# A helical minibinder on the aromatic face of CLUMA_CG004644

The surface covered by this binder was mostly helical, a strip of aromatic and aliphatic side chains bordered by glutamates, with a glutamine and lysines on a neighbouring helix. It belongs to CLUMA_CG004644, isoform A, from Culicomorpha, and the sequence used may represent one domain of that protein.

Target sequence: MLGRCVAGQGSNDDVSDFPEIYTEWANYYLERAKSKRTVVDLSTDCRDGLLLAEVIEAVTTFKVPDLTKKPKTQQQMYDNVESCLAVLRQNQVGGLETITAKDICSGRLKAVLSLFFSLSRYKQASKQKTPSKSPQPTTFIHHPQIHQQPVQHLNTSQSDMTKER

Starting minibinder, 88 residues: MSKREILSAMPPMTDEELERMSRAGRLDEAFEAFFELAREEESFSDLAAQVFIYRAQRLIRAAERAFGGDPRTRRRMARLRRIIEELQ

In silico complex, binder last:
Amino acid sequence: MLGRCVAGQGSNDDVSDFPEIYTEWANYYLERAKSKRTVVDLSTDCRDGLLLAEVIEAVTTFKVPDLTKKPKTQQQMYDNVESCLAVLRQNQVGGLETITAKDICSGRLKAVLSLFFSLSRYKQASKQKTPSKSPQPTTFIHHPQIHQQPVQHLNTSQSDMTKER
Amino acid sequence: MSKREILSAMPPMTDEELERMSRAGRLDEAFEAFFELAREEESFSDLAAQVFIYRAQRLIRAAERAFGGDPRTRRRMARLRRIIEELQ
Repeated sequence: MLGRCVAGQGSNDDVSDFPEIYTEWANYYLERAKSKRTVVDLSTDCRDGLLLAEVIEAVTTFKVPDLTKKPKTQQQMYDNVESCLAVLRQNQVGGLETITAKDICSGRLKAVLSLFFSLSRYKQASKQKTPSKSPQPTTFIHHPQIHQQPVQHLNTSQSDMTKER
Repeated sequence: MSKREILSAMPPMTDEELERMSRAGRLDEAFEAFFELAREEESFSDLAAQVFIYRAQRLIRAAERAFGGDPRTRRRMARLRRIIEELQ
């Protein structure tokens, strides 16, 4: 077994490859929202909770309540980030189970990237248009199924062929 | 191409990089990198598409400011705008 204890290839999920991508993704939405803020360093800029709240509001329709607009203490920043996380959880954004306000306020890049990954997945799912308008099968009986050609149950009148010319 | 490879092939479009490329006369190279990616990839993930659009729009704005009167630059901007529309 010793010869097989060589560790397998490490994951190429190295999060350092994604900070610039999520930075630009966030800036894509901030620009569309006409925000005055721009992300420069993702993990540092999210620490006060205000930029994160702006990104959430630009990406989604959610509003983050109870923000301290000029936080001067770690507790005020923590409370801002908690409000952001709470809004996301309340709106059923998945993947947030291991993300804490403490990690975000500490600038822990892995936690920040996990948050943005979850937010981007939520947004991708929400960008689906209304599902196609294909109707449900006629369990909702509004009209007698003009296109149900196979017919042949109650109405023997070979309906289509005769008449509407 | 993998997500890492696609993202690595896109030129960075920070203000600093755009200024550098514009002064060096290298905006054409940035356009060509975007055109090559669009040609080679059948589809982008949504994340890659949004980053592509973000960077491409910044290139277009910088090229418009620096060389907007140049017919060659206008053709490149128009081509890149069409690609952006197709990705959206």

None of these binders was made or assayed, so all structures and effects on binding are predictions.

At the start, the binder engaged the target mainly through helix 4. Its L47, Q50, V51, I53 and Y54 covered the strip around target I21, W25 and Y28, while R55 and R61 formed salt bridges with target E24 and E31, and D46 rested against target Q124. From helix 1, L7 reached target I21 and R4 paired with target D17. Each candidate was an edited copy of the running best and was compared with it.

## Candidate 1: L47V

L47V had an essentially neutral predicted effect and was not kept. The leucine on helix 4 had nestled against target I21, Y22 and W25, whereas the shorter valine retained only W25 as the binder shifted. A smaller hydrophobic group apparently sufficed here.

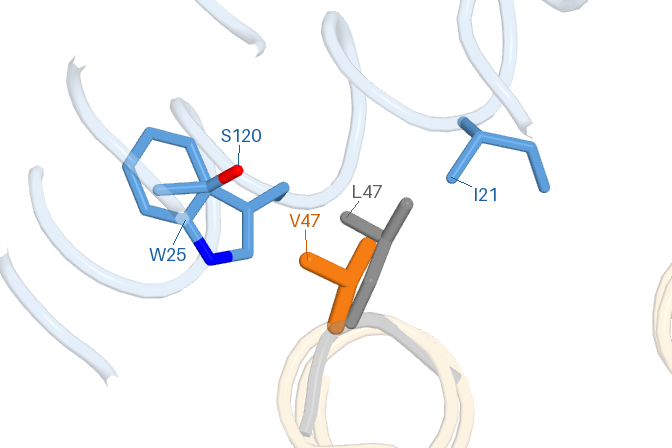
L47V beside target I21, W25 and S120, with the old side chain in gray, the new one in orange and target residues in blue. Dashes in these pictures mark polar contacts in a single prediction; some don't hold up in repeat predictions, and the text doesn't count them.

## Candidate 2: S8V

The predicted effect of S8V was negative, and the starting design remained the running best. The serine on helix 1 had made no stable contact with the target, yet the variant could not be placed reliably. Valine's branched side chain may have suited the helix poorly, but the contacts offered no explanation.

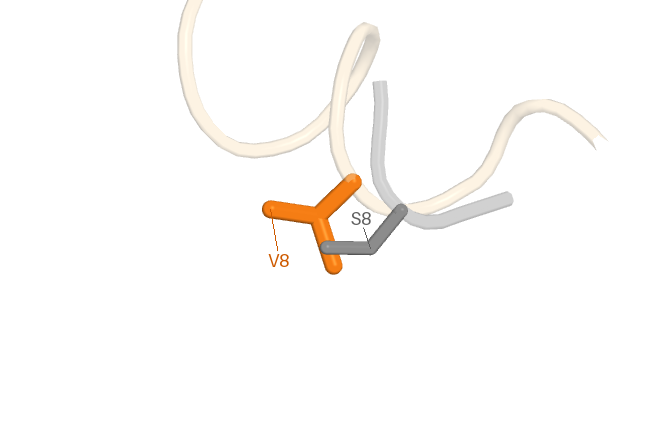
S8V laid onto the earlier design's pose, with no target residue close enough to draw.

## Candidate 3: R61K

For R61K, on helix 4, the predicted effect was negative, so arginine stayed. Its salt bridge with target E31 disappeared, the lysine found no lasting partner, and the binder moved. Since both residues are positively charged, arginine's longer reach or broader hydrogen-bonding group probably mattered in this pose.

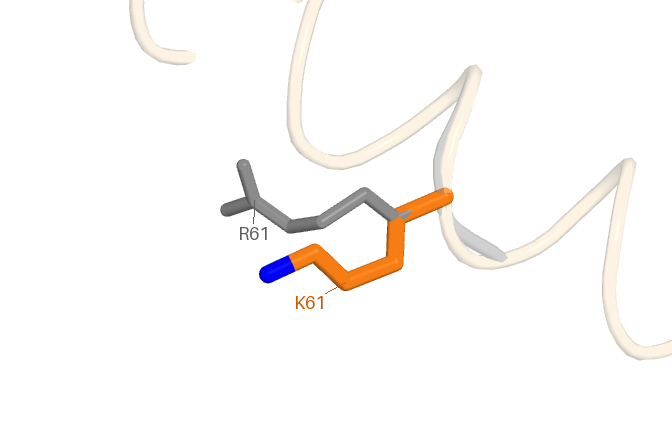
R61K in close-up, with no target residue within drawing distance.

## Candidate 4: V51I+Y54S

Together, V51I+Y54S had a strongly negative predicted effect and were discarded. On helix 4, V51 had lain against target I21, and Y54 had spread across target E24, N27, Y28 and E31. The variant had no dependable pose. Serine cannot cover the area of an aromatic ring, which made it a plausible cause, although crowding by the larger isoleucine could also have contributed.

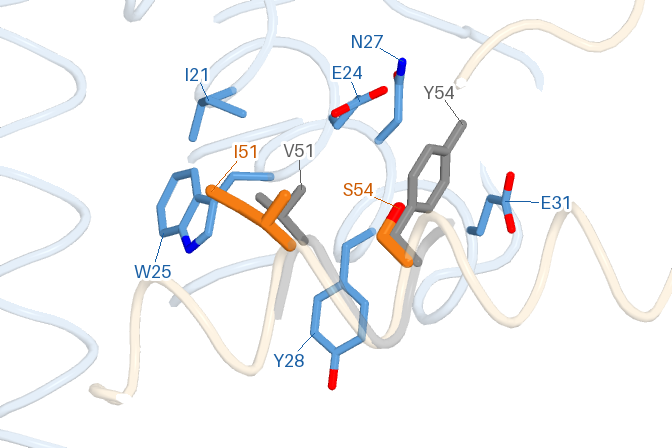
V51I+Y54S laid onto the earlier pose, near target I21, E24, W25, N27, Y28 and E31.

## Candidate 5: E5K+E41R

E5K+E41R had a positive predicted effect and became the running best. Neither position 5 on helix 1 nor position 41 on helix 3 held a stable target contact before or after, though the pose changed. Replacing acidic residues with basic ones may have suited the target's acidic patches at a distance. The contacts did not establish this, and neither edit could be credited alone.

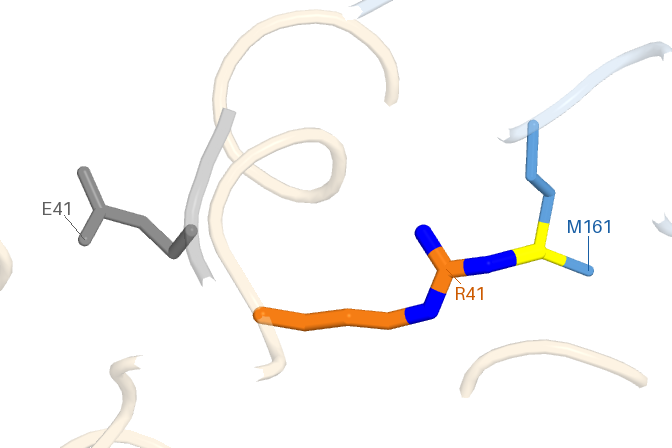
The E41R edit, shown with target M161.

## Candidate 6: Q50G

With Q50G the predicted effect was positive, and the edit was carried forward. The glutamine on helix 4 had hydrogen-bonded to target W25 and Y29 and lain against those rings and Y28. Glycine only grazed W25 and Y28. As the binder resettled, however, its D46 took over the hydrogen bonds to W25 and Y29 and also leaned on Y29.

Glycine usually costs a helix some stability. Here, removing the side chain seems to have let the helix fit better against the target's bulky rings, while an aspartate one turn away satisfied their polar groups. A residue with many contacts may still obstruct a better arrangement.

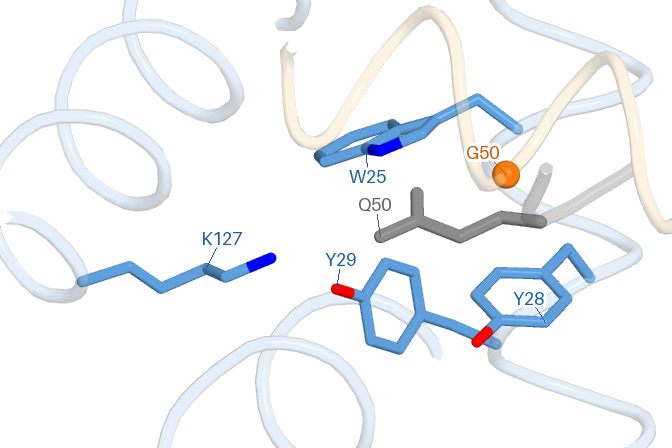
Q50G facing target W25, Y28, Y29 and K127.

## Candidate 7: R55L

R55L produced a large negative predicted effect and was rejected. The arginine on helix 4 had both rested along target E24 and formed a salt bridge with it, and the leucine variant gave no trustworthy placement. Leucine supplies hydrocarbon surface but cannot pair with a carboxylate, so this acidic border probably called for a positive partner.

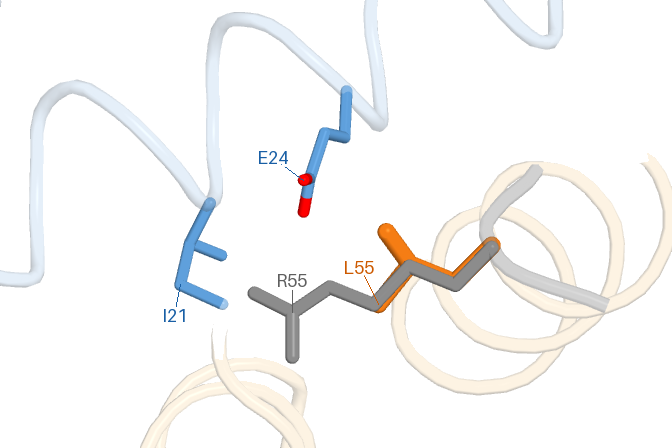
R55L laid onto the earlier pose, beside target I21 and E24.

## Candidate 8: K3E

The predicted effect of K3E was positive, and it joined the running best. The binder shifted, but neither lysine nor glutamate at this helix 1 position engaged the target steadily, leaving the gain unexplained by its contacts. Glutamate near the start of a helix can stabilize it, which was one possibility. The charge change ran opposite to that of candidate 5, arguing against a simple preference for a more positive binder.

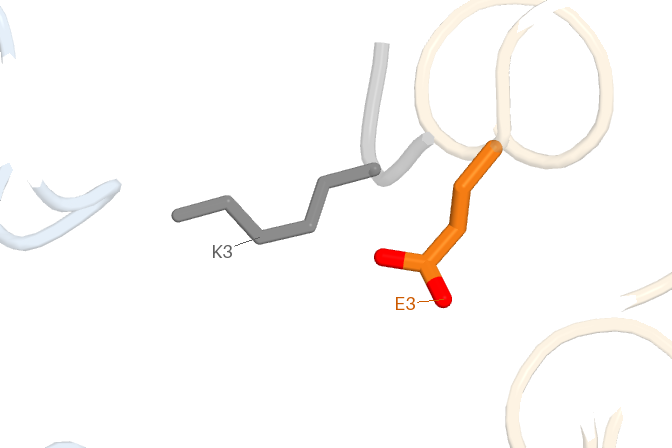
K3E in close-up, with no target residue near enough to appear.

## Candidate 9: L47V

Applied to the updated running best, L47V was again neutral in its predicted effect, and leucine stayed. As before, valine kept target W25 and gave up I21 and Y22. The same result in both backgrounds suggested that the leucine's extra reach added little.

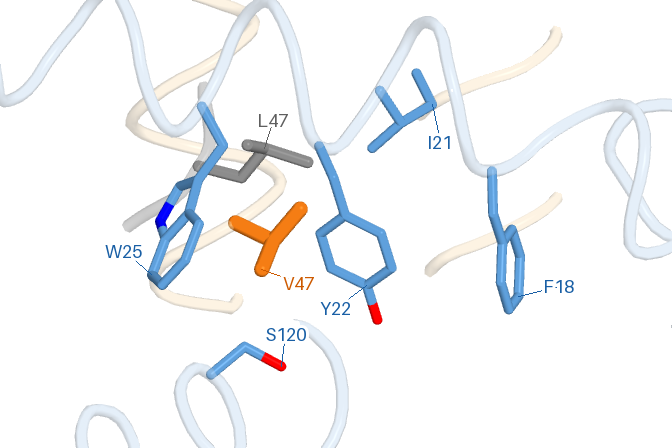
L47V among target F18, I21, Y22, W25 and S120.

## Candidate 10: G50Y

G50Y had a negative predicted effect and was set aside. Where glycine had only brushed target W25 and Y28, tyrosine pressed against Y28 and Y29. Contact between aromatic rings is often favorable, but here the bulk presumably cost more than the contact returned. Like glutamine, tyrosine fared worse than having no side chain.

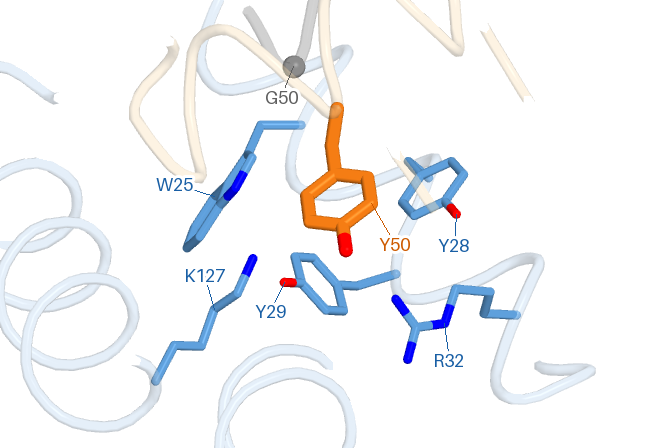
G50Y with target W25, Y28, Y29, R32 and K127.

## Candidate 11: D46V

For D46V the predicted effect was negligible, and aspartate was retained. In the running best, this helix 4 residue hydrogen-bonded to target W25 and Y29, lay against Y29, K123 and K127, formed a salt bridge with K127 and shared a backbone hydrogen bond with Q124. Valine, in a shifted pose, had backbone hydrogen bonds with W25 and Q124 and fitted against K123, Q124 and K127. These interactions apparently compensated for the missing carboxylate.

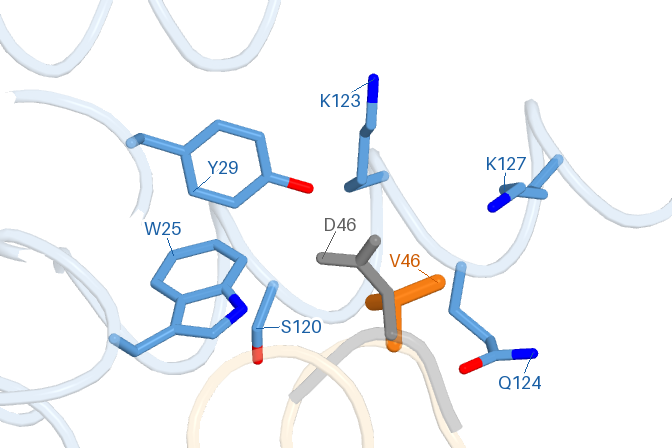
D46V surrounded by target W25, Y29, S120, K123, Q124 and K127.

## Candidate 12: R4I+R61K

The pair R4I+R61K was about neutral in predicted effect and was not adopted. On helix 1, R4 had by now only skimmed target N12, whereas isoleucine met target D13 and V15 as the pose moved. Neither residue at binder position 61 had a stable partner. The salt bridge lost in candidate 3 was already absent, which may explain why lysine was tolerated, though the edits could also have offset each other.

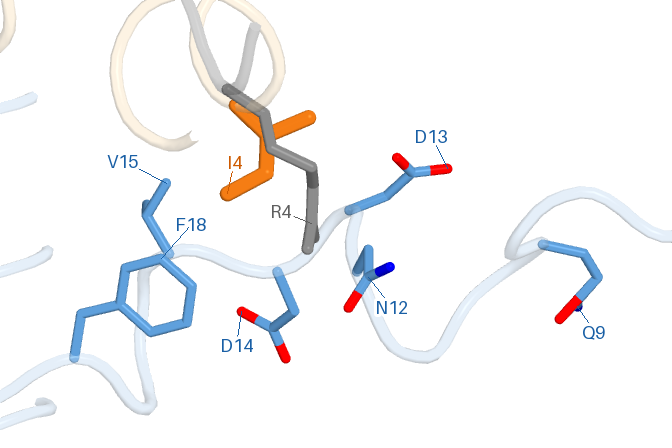
The R4I edit near target N12, D13, V15 and F18.

## Candidate 13: D46Y+V51W

D46Y+V51W gave a strongly negative predicted effect, leaving the running best unchanged. Binder D46 had linked target W25 and Y29 with the helix bearing K127, while V51 sat against target I21 and W25. With large rings at both positions, no reliable complex emerged. Overcrowding was a likely reason, but it could not be assigned to either edit.

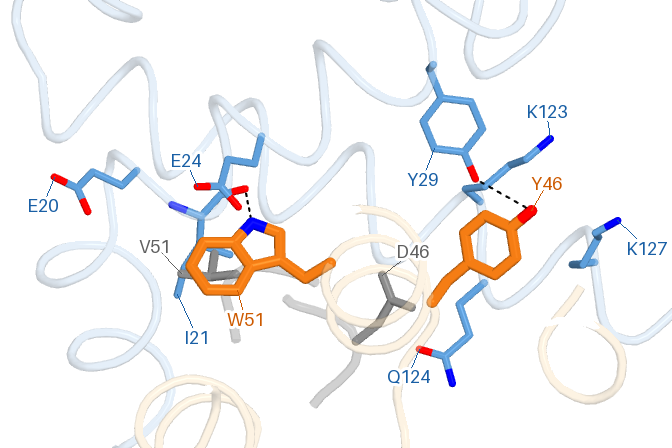
D46Y+V51W laid onto the earlier pose, with target I21, E24, Y29, Q124 and K127.

## Candidate 14: L7W+P12Y

Little predicted effect followed from L7W+P12Y, and neither edit was kept. On helix 1, tryptophan preserved the leucine's contact with target I21 and exchanged F18 for V15. In the binder's loop, proline had grazed target E20, and tyrosine was similarly glancing toward target V6 and E24. As the pose shifted, binder R58 gained a salt bridge with target E24 while binder R55 lost one with target E20, so gains and losses may have balanced.

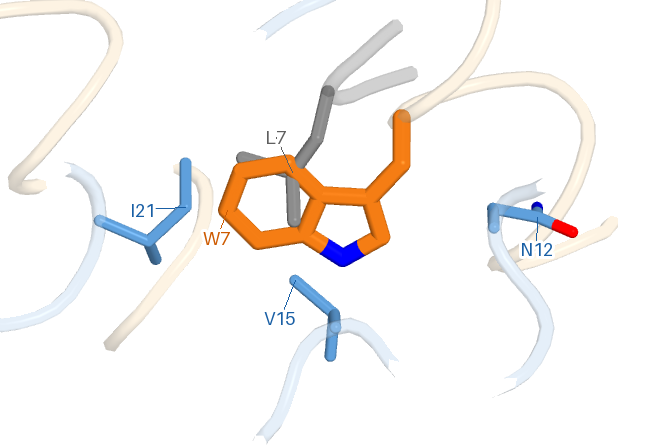
The L7W edit beside target N12, V15 and I21.

## Candidate 15: R4E

The charge reversal R4E had no appreciable predicted effect, and arginine remained. A faint contact with target N12 gave way to an equally faint one with target F18 in an altered pose. Together with candidate 12, this suggested that binder position 4 was peripheral in this background and accepted quite different chemistries.

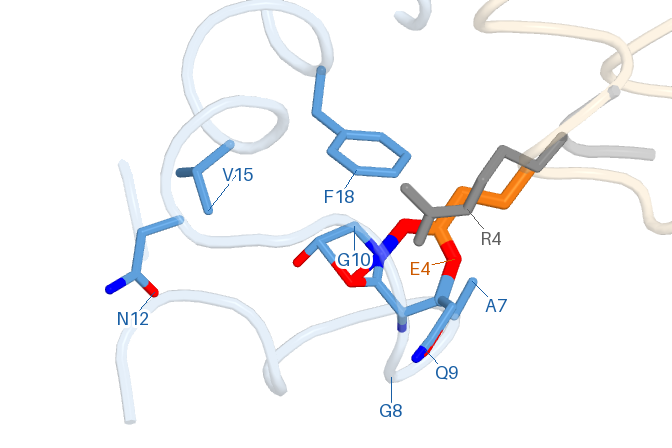
R4E near target Q9, N12, V15 and F18.

## Candidate 16: G50I+V51Y

The predicted effect of G50I+V51Y was sharply negative, and both edits were dropped. Isoleucine made fuller contact than glycine, meeting target W25, Y28 and Y29, while tyrosine kept target I21 but lost W25. The binder moved, and losses spread along helix 4: D46 no longer lay against target K123, I53 left target Y28, and Y54 left target N27. The added bulk probably wedged the helix out of position, although the share of each edit was unresolved.

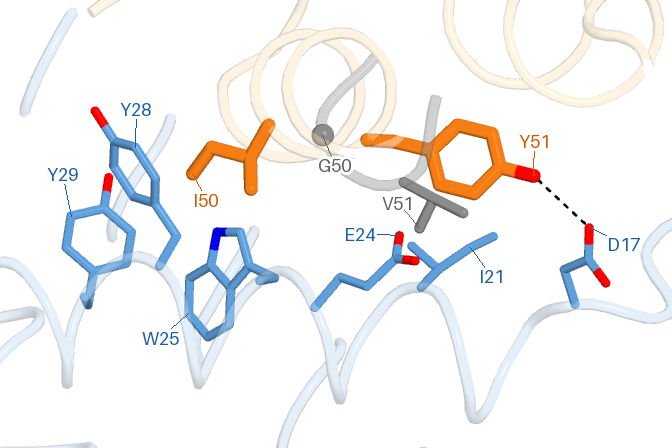
G50I+V51Y against target I21, E24, W25, Y28 and Y29.

## Candidate 17: Q57N

Q57N was neutral in predicted effect and was not carried forward. The glutamine on helix 4 had only just reached target E31, and the shorter asparagine held no lasting contact in the shifted pose. That marginal interaction seemed to contribute little.

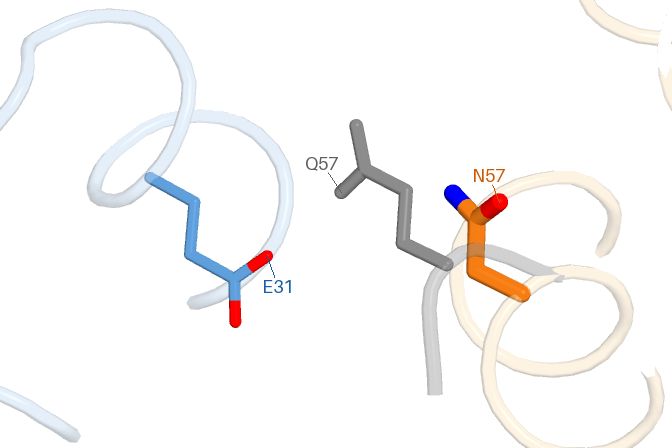
Q57N shown with target E31.

## The best design and what the target favored

Candidate 8 was the best design overall. It carried K3E+E5K+E41R+Q50G, with a strongly positive predicted effect relative to the start and a confidently modelled interface.

Final sequence: MSERKILSAMPPMTDEELERMSRAGRLDEAFEAFFELARERESFSDLAAGVFIYRAQRLIRAAERAFGGDPRTRRRMARLRRIIEELQ

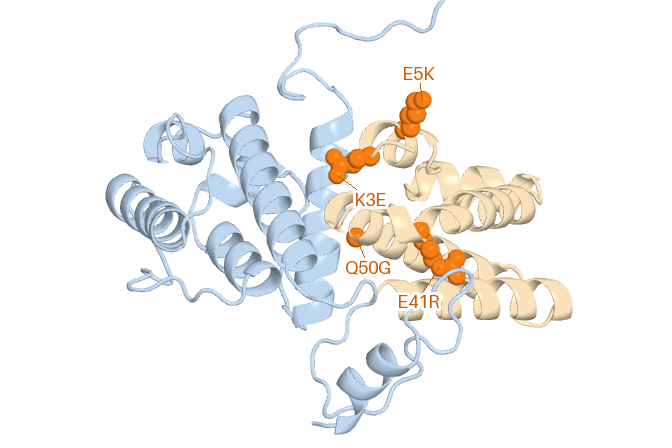
The whole final complex, with the target in pale blue, the binder in pale orange and side chains that differ from the start as orange spheres.

The predictions favored a binder whose helix 4 lay close along the target's aromatic strip, with glycine at position 50 leaving room for target W25, Y28 and Y29. Around it, modest hydrophobic side chains at binder positions 47 and 51 covered target I21 and W25, I53 met target Y28, and the ring of Y54 spanned target E24, N27 and Y28. From helix 1, L7 added hydrophobic contact with target F18 and I21.

At the borders, the predictions favored arginine at binder position 55, facing target E20 and E24. Aspartate at position 46 suited target W25, Y29 and K127, although valine served about equally. Binder positions 4 and 57 were tolerant, while E3 and the pair K5 and R41 were favored without stable target contacts.

The changes to avoid, by these predictions, were bulk at position 50, leucine in place of R55, and valine at position 8. Every combination that enlarged V51 also fared much worse, including the one that removed the ring of Y54, so keeping both residues was the safer choice even though neither was edited alone.